# Interface substitutions in a minibinder against 2-amino-3-carboxymuconate-6-semialdehyde decarboxylase

The target is bacterial 2-amino-3-carboxymuconate-6-semialdehyde decarboxylase.

Target sequence: MQDSYSMSKFFTIDIHTHILPEKIPHFKEKFGYGGFIHLEHHKPCCARMMMDNTFFREIQSNAWNAEVRTKECNLHHVDLQVLSTVPVMFNYWAKPQHTLEIAQFLNDHIAGIVNDFPSRFAGLGTLPMQDEKLAIQELQRCKKIGLKGIQIGSHINDWNLNDEHLFPVFEAVQELDMCVFVHPWDMMGKDKMQKYWLPWLVGMPAESSLAICSMIFGGVFERLPKLRVAFAHGGGAFPSSIGRIEHGFQVRPDLCAIDNKINPKNYLGKFWLDSLVHDEKMLDYIVNLVGADKVALGSDYPFPLGELEPGKLIRSMPYTDDTKKMLLSGSALKWLNMEKI

Starting binder sequence: SDEAAEDAADRARYPNATPAELAKRKARRRLRKAVLRRYNLPPDQEIIFFVPSKEGPGVTKFYYFFYNDDADDDADPDDEFGGLGPKSITLR

Folding the sequences together gives this model.
Amino acid sequence: MQDSYSMSKFFTIDIHTHILPEKIPHFKEKFGYGGFIHLEHHKPCCARMMMDNTFFREIQSNAWNAEVRTKECNLHHVDLQVLSTVPVMFNYWAKPQHTLEIAQFLNDHIAGIVNDFPSRFAGLGTLPMQDEKLAIQELQRCKKIGLKGIQIGSHINDWNLNDEHLFPVFEAVQELDMCVFVHPWDMMGKDKMQKYWLPWLVGMPAESSLAICSMIFGGVFERLPKLRVAFAHGGGAFPSSIGRIEHGFQVRPDLCAIDNKINPKNYLGKFWLDSLVHDEKMLDYIVNLVGADKVALGSDYPFPLGELEPGKLIRSMPYTDDTKKMLLSGSALKWLNMEKI
Amino acid sequence: SDEAAEDAADRARYPNATPAELAKRKARRRLRKAVLRRYNLPPDQEIIFFVPSKEGPGVTKFYYFFYNDDADDDADPDDEFGGLGPKSITLR
Repeated sequence: MQDSYSMSKFFTIDIHTHILPEKIPHFKEKFGYGGFIHLEHHKPCCARMMMDNTFFREIQSNAWNAEVRTKECNLHHVDLQVLSTVPVMFNYWAKPQHTLEIAQFLNDHIAGIVNDFPSRFAGLGTLPMQDEKLAIQELQRCKKIGLKGIQIGSHINDWNLNDEHLFPVFEAVQELDMCVFVHPWDMMGKDKMQKYWLPWLVGMPAESSLAICSMIFGGVFERLPKLRVAFAHGGGAFPSSIGRIEHGFQVRPDLCAIDNKINPKNYLGKFWLDSLVHDEKMLDYIVNLVGADKVALGSDYPFPLGELEPGKLIRSMPYTDDTKKMLLSGSALKWLNMEKI
Repeated sequence: SDEAAEDAADRARYPNATPAELAKRKARRRLRKAVLRRYNLPPDQEIIFFVPSKEGPGVTKFYYFFYNDDADDDADPDDEFGGLGPKSITLR
């Protein structure tokens, strides 16, 4: 049977996609406490993500099935997806050894897909970030099994990304020449965001802004200049707030410059943003802010708040072919450290 | 003679490289030449290279991509994906 695969003018890499194993062990029963996700397959096409007895989300087979994903990628002219788990699976709140076991299960699943489809998928691992030793141990294993980097949350429980507990993990990531994708999770301010899907619409952008500012003001990028970090959703609210952020740094260096004396604008172009902003003016703004070589296509596939036709926004822009090549693949290739020969 | 000159150029450009790093650079030059020849590509063609995949003892499949509308696509007998996506070449 002929797939709906079609030729594309631009080689296209999507750095922001989520995947789950088709079957997830019942970790609540294994570990003796709740809060873990399991899947209820109520139809061949479809499953419910359940947290204990609470419905979390409905998903379809494109959330787990590599062949379905490949067919949809062909329809939308996506040559390579970067695979990550769903952030609800970070489990930083759990006992570290249990988080490690789940992470290994998820990482082995992604690595298996990458090994089976090496020209269509690259993979990012998840780590027990709340425990430095276990995180570095699993990071080394992720490199060995063929993963290109890691996905982490915007914060790790009570630790923002400037926290010195995390620095050895970031140092190890740089040493192994791996990349980092920072995704919002466990959004702040839930008590004020109970309506209108505001945790996703306001909370996630706020979390990404928090993560970027923490890494800048905490000096993480200064101390680790080769660390390659991409932030979800075009950097959330950070790009629109850059003037306020710089002004605050300049007028209150006693509060802002305590760990890093360098102006935060100096780090524009030192990290990546994905393209998932749903607006032509916002895309153009972030491209001009950080450079086309630091904005990479991200869709949030397969979830509905994402870009349903990945790359459509970039392809619609009045950009040159060279700029579109950079946004659709060149930027991602640099972030993944895939070599030119 | 050309390979010896290229080896000497690498040693001069990367004086601190280990023998293993120089061997990797040499293997990449050989891969590049094989791809350029297979598709009749110009010597300065940019080729994007993906992580190699082991196929068996001493057999490695390399995935790569390049932009060039003038390339001879009919010369790729190992194209597993039907035109879109990375191309491949198997080397021993």

All structures described here, and all gains, losses and neutral effects, are computed rather than measured.

## 1. Phe50Leu/Pro52Gln/Phe81Asp/Leu84Val

Introducing Phe50Leu/Pro52Gln/Phe81Asp/Leu84Val into the starting binder is predicted to improve binding, and this variant becomes the baseline. In a binder loop, a phenylalanine that only grazes target Ser119 gives way to Asp81, whose carboxylate forms a salt bridge with target Arg120. Nearby, Val84 rests against target Asn74, His77 and Asp79, whereas leucine only brushes the last of these.

On the binder's first strand, Leu50 retains the contacts with target Phe11 and Met338, and position 52 makes no lasting contact before or after. The loop substitutions plausibly contribute, but none of the four is tested alone.

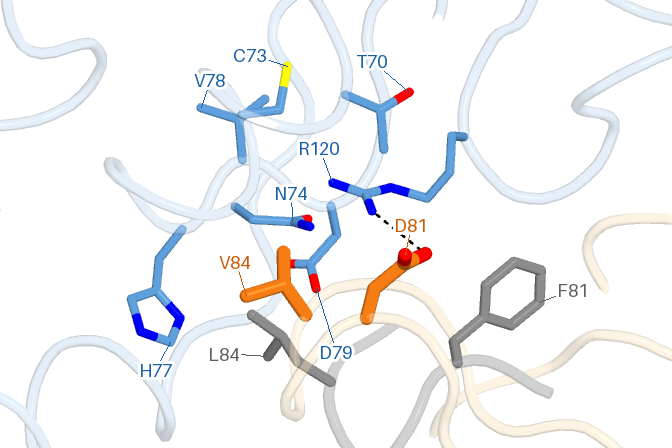
Leu84Val and Phe81Asp near target Asn74, His77, Asp79 and Arg120, with old side chains in gray, new ones in orange and target residues in blue. In every panel, a dashed line is a polar contact in that particular model; some don't hold up in repeat predictions, and the text doesn't count them.

## 2. Glu46Leu/Leu50Phe

With Glu46Leu/Leu50Phe, the modelled interaction gets much weaker, and the binder can no longer be placed reliably. In the baseline, binder loop residue Glu46 forms a salt bridge with target Lys340, which leucine cannot reproduce. Since the starting binder accommodates Phe50, the lost charge pair is the likelier cause, although the effects are not separated. Neither substitution is kept.

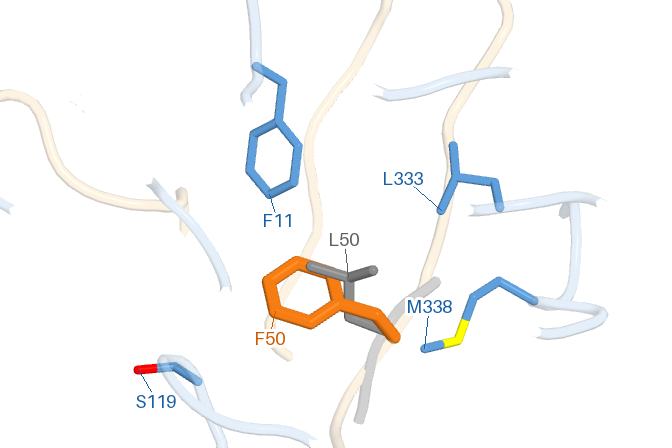
Leu50Phe, overlaid on the baseline pose, with target Phe11, Ser119, Leu333 and Met338.

## 3. Tyr63Val/Asp81Leu

Tyr63Val/Asp81Leu is predicted to be deleterious and is set aside. On the binder's second strand, Val63 still touches target Ser119, as tyrosine does. Leu81, however, gives up the salt bridge to target Arg120 and finds no stable replacement. Both the missing charge and the smaller side chain at 63 may contribute.

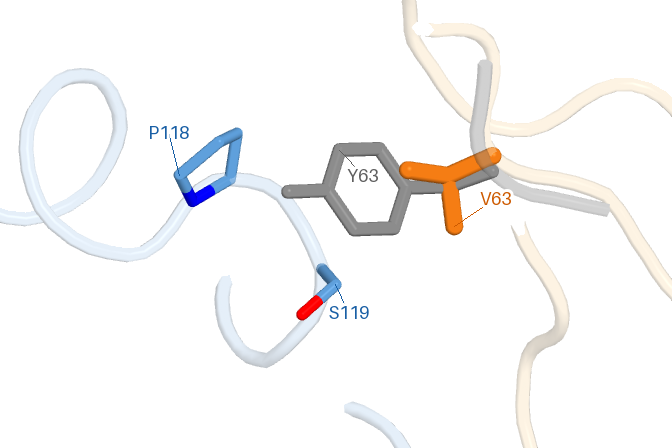
Tyr63Val beside target Pro118 and Ser119.

## 4. Phe65Tyr/Pro86Lys

The Phe65Tyr/Pro86Lys variant is predicted to bind more weakly than the baseline. Tyr65, on the binder's second strand, stays against target Phe11 and Leu333 and adds a hydrogen bond to target Ser329. Binder loop residue Lys86 preserves the contacts with target Phe11 and Ser119 and hydrogen-bonds to the target backbone at Asp79 and Ser119.

The lysine also brings a positive charge close to target Arg120. That repulsion, or the loss of proline's rigidity, may outweigh the added hydrogen bonds, though the tyrosine could carry a cost of its own.

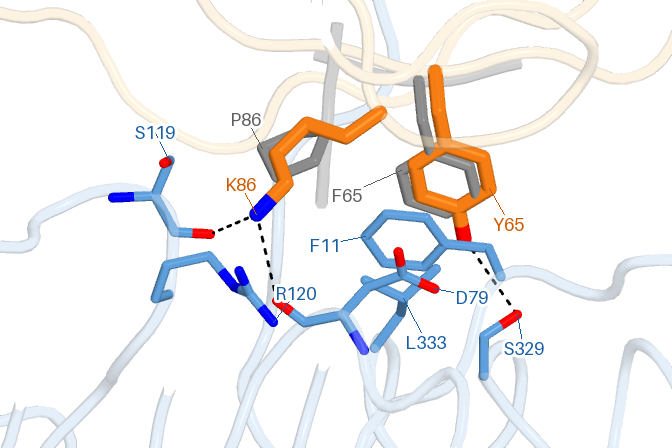
Pro86Lys and Phe65Tyr with target Phe11, Asp79, Ser119, Arg120, Ser329 and Leu333.

## 5. Ile47Thr/Phe49Asp

Ile47Thr/Phe49Asp is predicted to impair binding severely, leaving no dependable model of the complex. In the baseline, binder Ile47 and Phe49 form main-chain hydrogen bonds with target Ile341 and Glu339, respectively, and both lie against Ile341. Smaller polar residues could still form such bonds in principle, but they probably strip away the hydrophobic cover that supports this pairing.

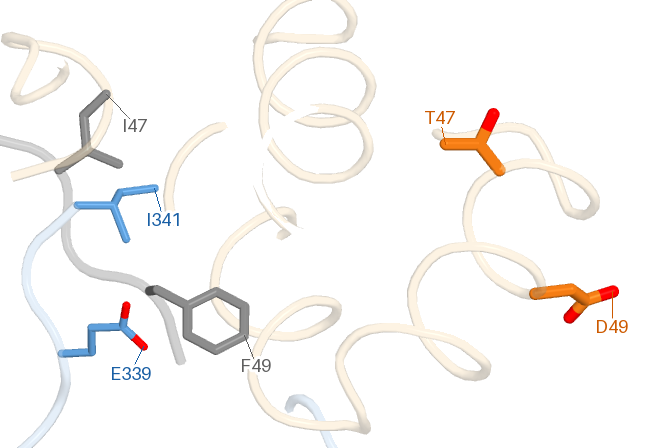
Phe49Asp and Ile47Thr, superimposed on the baseline pose, beside target Glu339 and Ile341.

## 6. Glu46Asp/Ile47Phe/Phe65Asp/Asp81Gln

The combination Glu46Asp/Ile47Phe/Phe65Asp/Asp81Gln is predicted to be strongly deleterious. Its bound arrangement is uncertain, so any explanation rests on the baseline contacts. Asp65 would put a carboxylate against hydrophobic target Phe11 and Leu333, and Phe47 would add bulk beside target Ile341. Asp46 shortens the reach toward target Lys340, while Gln81 removes the charge facing target Arg120. Any of these could contribute.

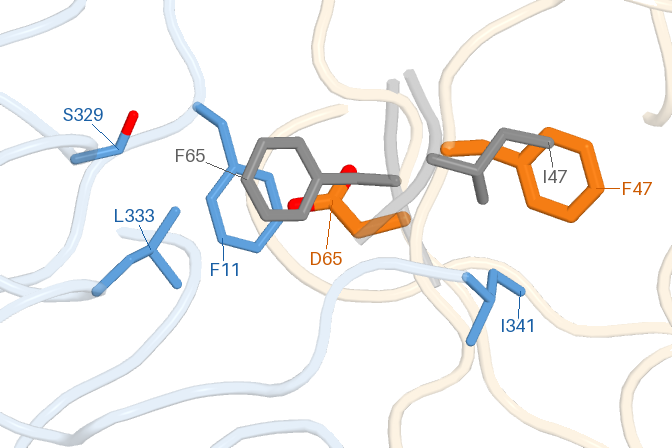
Phe65Asp and Ile47Phe, placed on the baseline pose, with target Phe11, Ser329, Leu333 and Ile341.

## 7. Phe65Met

Phe65Met is predicted to be approximately neutral, and the baseline keeps phenylalanine. Methionine maintains the contact with target Phe11 but loses that with target Leu333. This suggests that an aromatic ring is dispensable here, provided a suitable nonpolar side chain still covers Phe11.

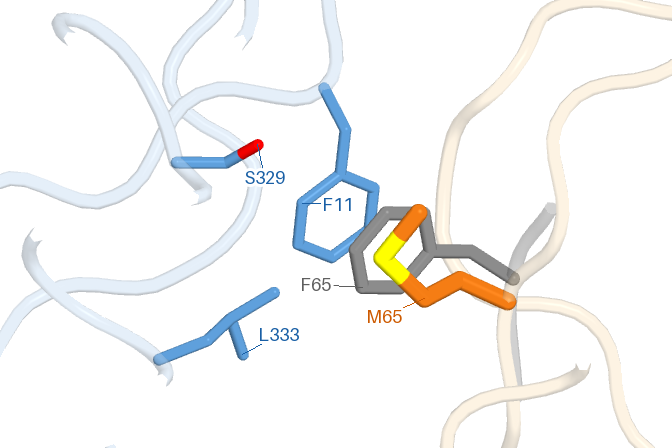
Phe65Met near target Phe11, Ser329 and Leu333.

## 8. Arg32Asn/Phe65Ile/Asp81Leu/Val84Asp

A binder carrying Arg32Asn/Phe65Ile/Asp81Leu/Val84Asp is predicted to bind far more weakly, and its position on the target is unresolved. In the baseline, Arg32 on the binder's second helix lies against target Ile341 and hydrogen-bonds to its backbone, which asparagine may be too short to do. Leu81 cannot form the salt bridge to target Arg120, Asp84 would approach the like charge of target Asp79, and Ile65 changes the shape presented to target Phe11. The step does not distinguish among these possible costs.

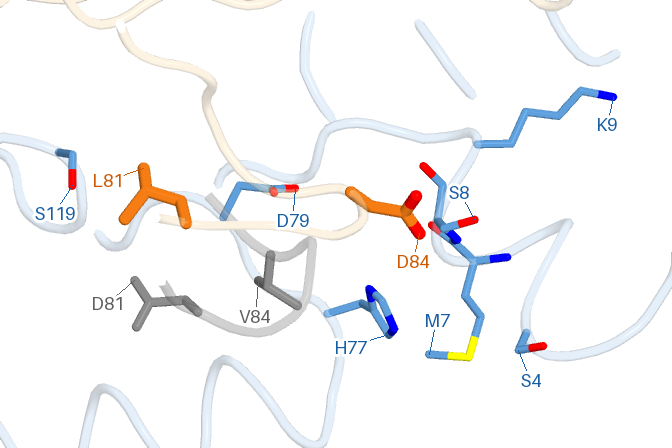
Val84Asp and Asp81Leu, overlaid on the baseline pose, near target Ser8, Lys9, His77, Asp79 and Ser119.

## 9. Ser53Thr

Ser53Thr is predicted to be beneficial and joins the baseline. Serine at this position on the binder's first strand only skims target Pro118, whereas threonine settles against it. The added methyl group probably supplies nonpolar surface for the proline ring while the hydroxyl is retained, and β-branched residues also tend to suit strands.

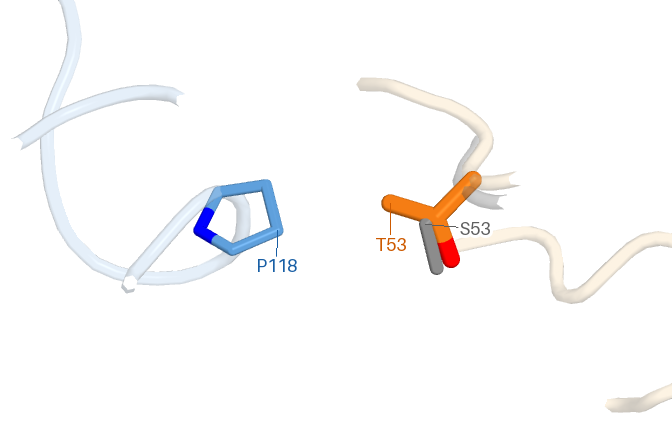
Ser53Thr beside target Pro118.

## 10. Val84Asn

After Val84Asn, the modelled interaction gets weaker, so valine stays. Asparagine exchanges the contacts with target Asn74, His77 and Asp79 for a hydrogen bond to the backbone of target Lys9. Elsewhere, binder Leu50 leaves target Phe11, binder Tyr67 loses its hydrogen bond to that residue's backbone, and binder Gly85 loses its bond to target Asp79. New contacts from binder Tyr63 and Pro86 apparently fail to compensate for this wider rearrangement.

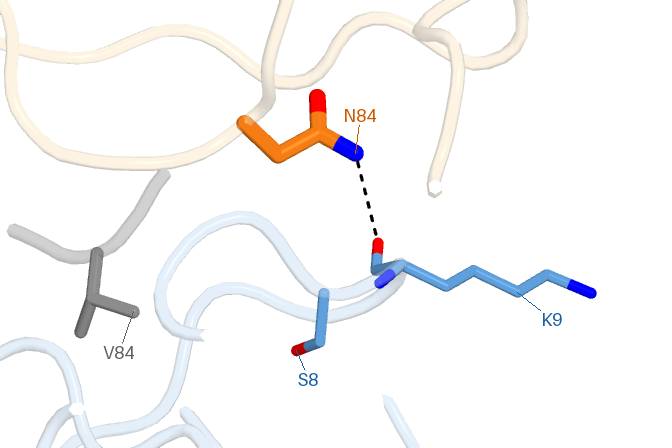
Val84Asn near target Ser8 and Lys9, with the baseline binder overlaid on the variant's pose.

## 11. Leu31Tyr/Tyr63Leu

Leu31Tyr/Tyr63Leu is predicted to impair binding greatly, and no trustworthy binding mode emerges. Leu31, on the binder's second helix, belongs to the group surrounding target Ile341, where a larger, more polar tyrosine may not fit. Leu63 also removes the aromatic ring beside target Ser119, so the loss cannot be assigned to position 31 alone.

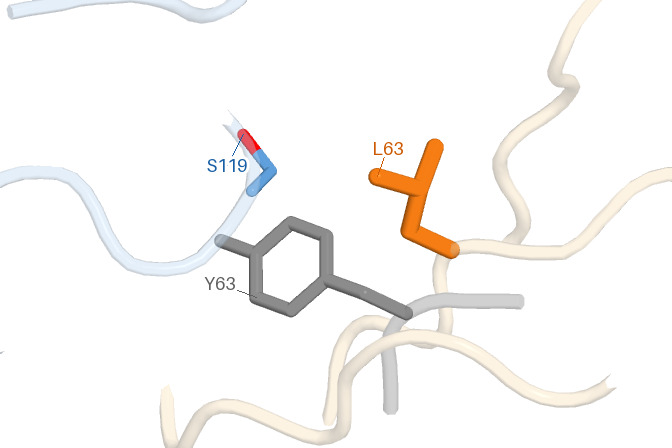
Tyr63Leu beside target Ser119.

## 12. Leu50Met/Val51Gly

With Leu50Met/Val51Gly, the modelled interaction gets stronger, and both substitutions are carried forward. Met50 remains on target Phe11 but now touches target Ser119 instead of Met338. Gly51 gives up most of valine's contact with target Pro118, which binder Tyr63 now engages. Binder Ile48 gains target Met338, while binder Val84 leaves target Asn74, His77 and Asp79 and gains Phe10.

A flexible methionine and the space vacated by valine may let the surfaces settle together differently, but the benefit can only be credited to the pair.

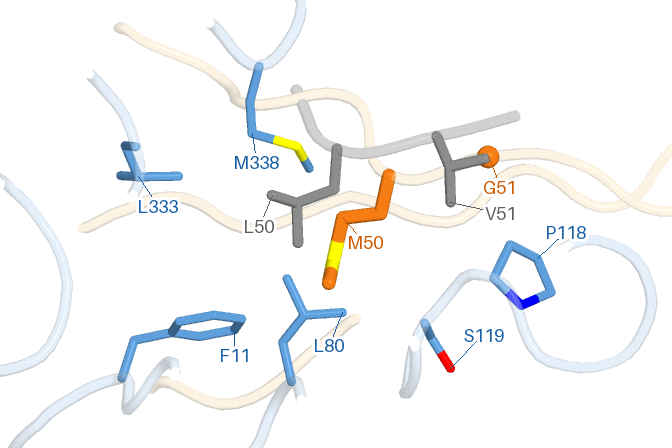
Leu50Met and Val51Gly among target Phe11, Leu80, Pro118, Ser119, Leu333 and Met338.

## 13. Tyr63Thr

Relative to the new baseline, the Tyr63Thr variant is predicted to bind more weakly. Threonine keeps target Ser119 but no longer reaches Pro118. Binder Arg28 also loses packing against target Glu339, binder Phe65 parts from target Leu333, and binder Tyr67 loses its hydrogen bond to the backbone of target Phe11. The large ring at 63 may therefore help to seat the binder as a whole.

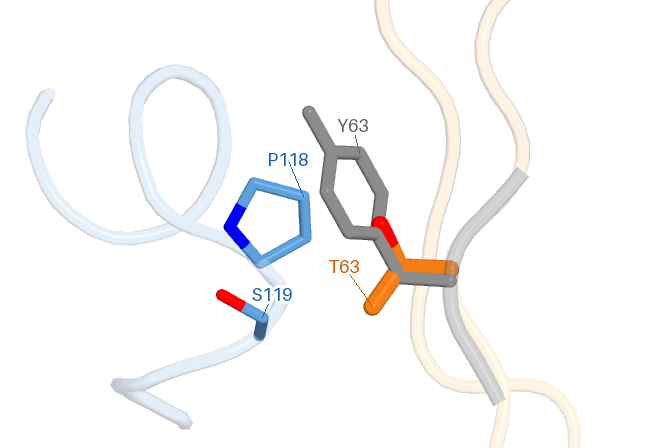
Tyr63Thr with target Pro118 and Ser119.

## 14. Tyr63Ile

Tyr63Ile is predicted to be deleterious, and tyrosine is retained. Isoleucine touches both target Pro118 and Ser119, so the local contacts do not explain the result. At target Phe11, however, both the hydrogen bond from binder Tyr67 and the packing from binder Val84 disappear. Together with the threonine variant, this suggests that tyrosine's shape supports contacts beyond its own.

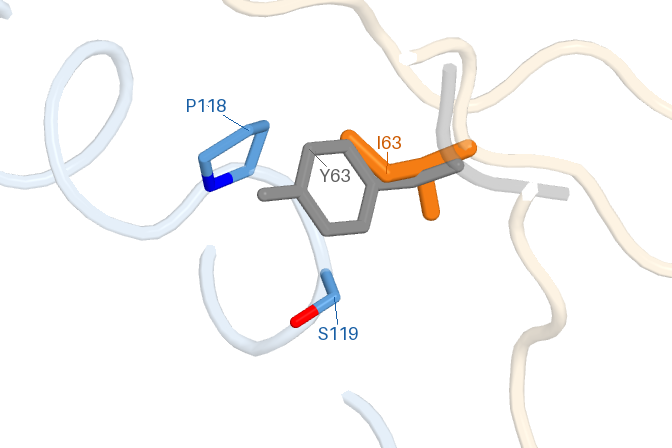
Tyr63Ile next to target Pro118 and Ser119.

## 15. Ala23Leu/Phe49Leu/Met50Leu/Tyr67Asp

Ala23Leu/Phe49Leu/Met50Leu/Tyr67Asp is predicted to impair binding and is not adopted. Position 23, on the binder's second helix, has no persistent target contact in either form, and the leucines at 49 and 50 keep their predecessors' partners.

The clearest change is in a binder loop, where Tyr67 lies against target Phe11 and Lys325 and hydrogen-bonds to target Ser329 and the Phe11 backbone. Asp67 offers only a main-chain hydrogen bond to Lys325. Binder Arg28 and Val84 also lose contact with target Ile341 and Phe11, respectively. Removal of the tyrosine is a plausible cause, though it is not isolated.

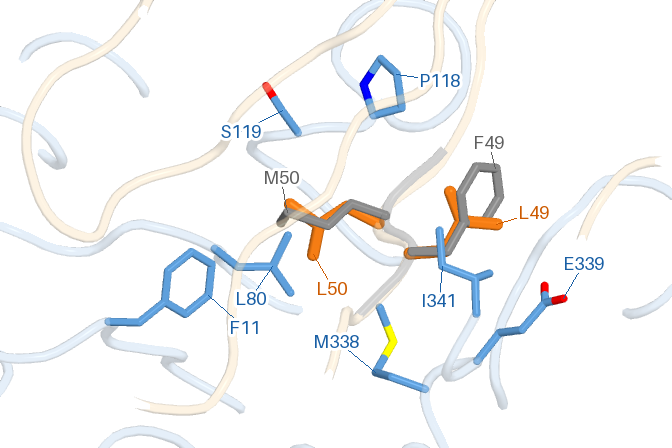
Met50Leu and Phe49Leu with target Phe11, Ser119, Met338, Glu339 and Ile341.

## 16. Arg28Lys/Ile48Val/Phe65Tyr/Tyr67Phe

Arg28Lys/Ile48Val/Phe65Tyr/Tyr67Phe makes the modelled interaction much weaker, and the baseline stands. Lys28, on the binder's second helix, keeps the salt bridge to target Glu339 but loses the accompanying packing. Val48 still meets target Met338 and Lys340, while Tyr65 loses target Leu333. Phe67 retains only target Lys325, without tyrosine's hydrogen bonds, and binder Val84 leaves target Phe11. Each substitution is chemically conservative, so the large effect may reflect several small losses acting together.

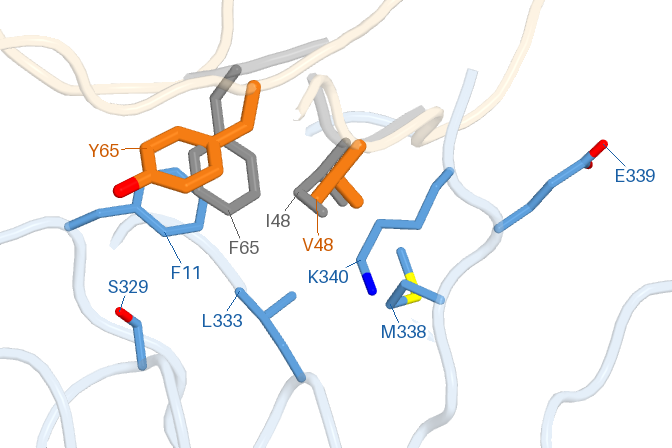
Ile48Val and Phe65Tyr with target Phe11, Ser329, Leu333, Met338, Glu339 and Lys340.

## The resulting design and the target's preferences

The best design is the baseline established in step 12. It differs from the starting binder by Phe50Met/Val51Gly/Pro52Gln/Ser53Thr/Phe81Asp/Leu84Val and is predicted to bind much more tightly, through a confidently modelled interface.

Final binder sequence: SDEAAEDAADRARYPNATPAELAKRKARRRLRKAVLRRYNLPPDQEIIFMGQTKEGPGVTKFYYFFYNDDADDDADPDDEDGGVGPKSITLR

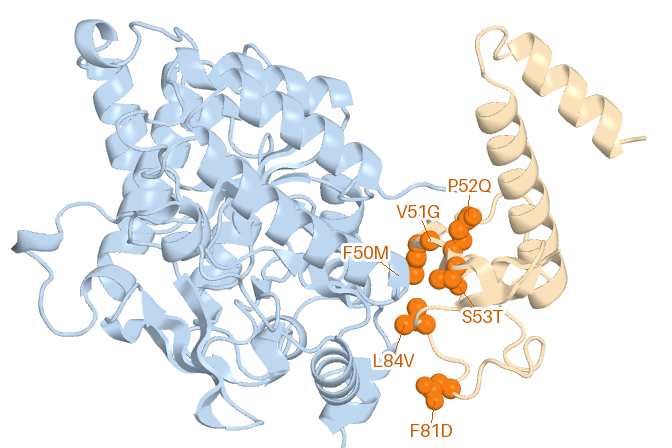
The whole final complex, with the target in pale blue, the binder in pale orange and side chains that differ from the start as orange spheres.

The predictions favor a binder that grips the end of the target chain, from Met338 to Ile341. Binder Ile47 and Phe49 pair with its backbone and, with Leu31 and Ile48, provide hydrophobic cover. Around them, binder Arg28 and Glu46 complement target Glu339 and Lys340, and binder Arg32 bonds to the terminal residue's backbone. These positions are varied only in combination, so their individual requirements remain inferences.

Around target Phe11, the models favor nonpolar binder side chains: methionine at 50 together with glycine at 51, phenylalanine or methionine at 65, valine at 84 and proline at 86. Binder Tyr67 adds both a ring and hydrogen bonds. The target's Pro118–Ser119 loop is best served by threonine at 53 and tyrosine at 63. Aspartate at 81 is retained, although its salt bridge to target Arg120 is not among the final contacts.

The predictions argue against smaller β-branched residues at 63 and asparagine at 84. Less directly, they disfavor carboxylates at the hydrophobic contacts, extra bulk around target Ile341 and positive charge near target Arg120. Preserving the packing around target Phe11 and Ile341 appears more valuable than adding hydrogen bonds.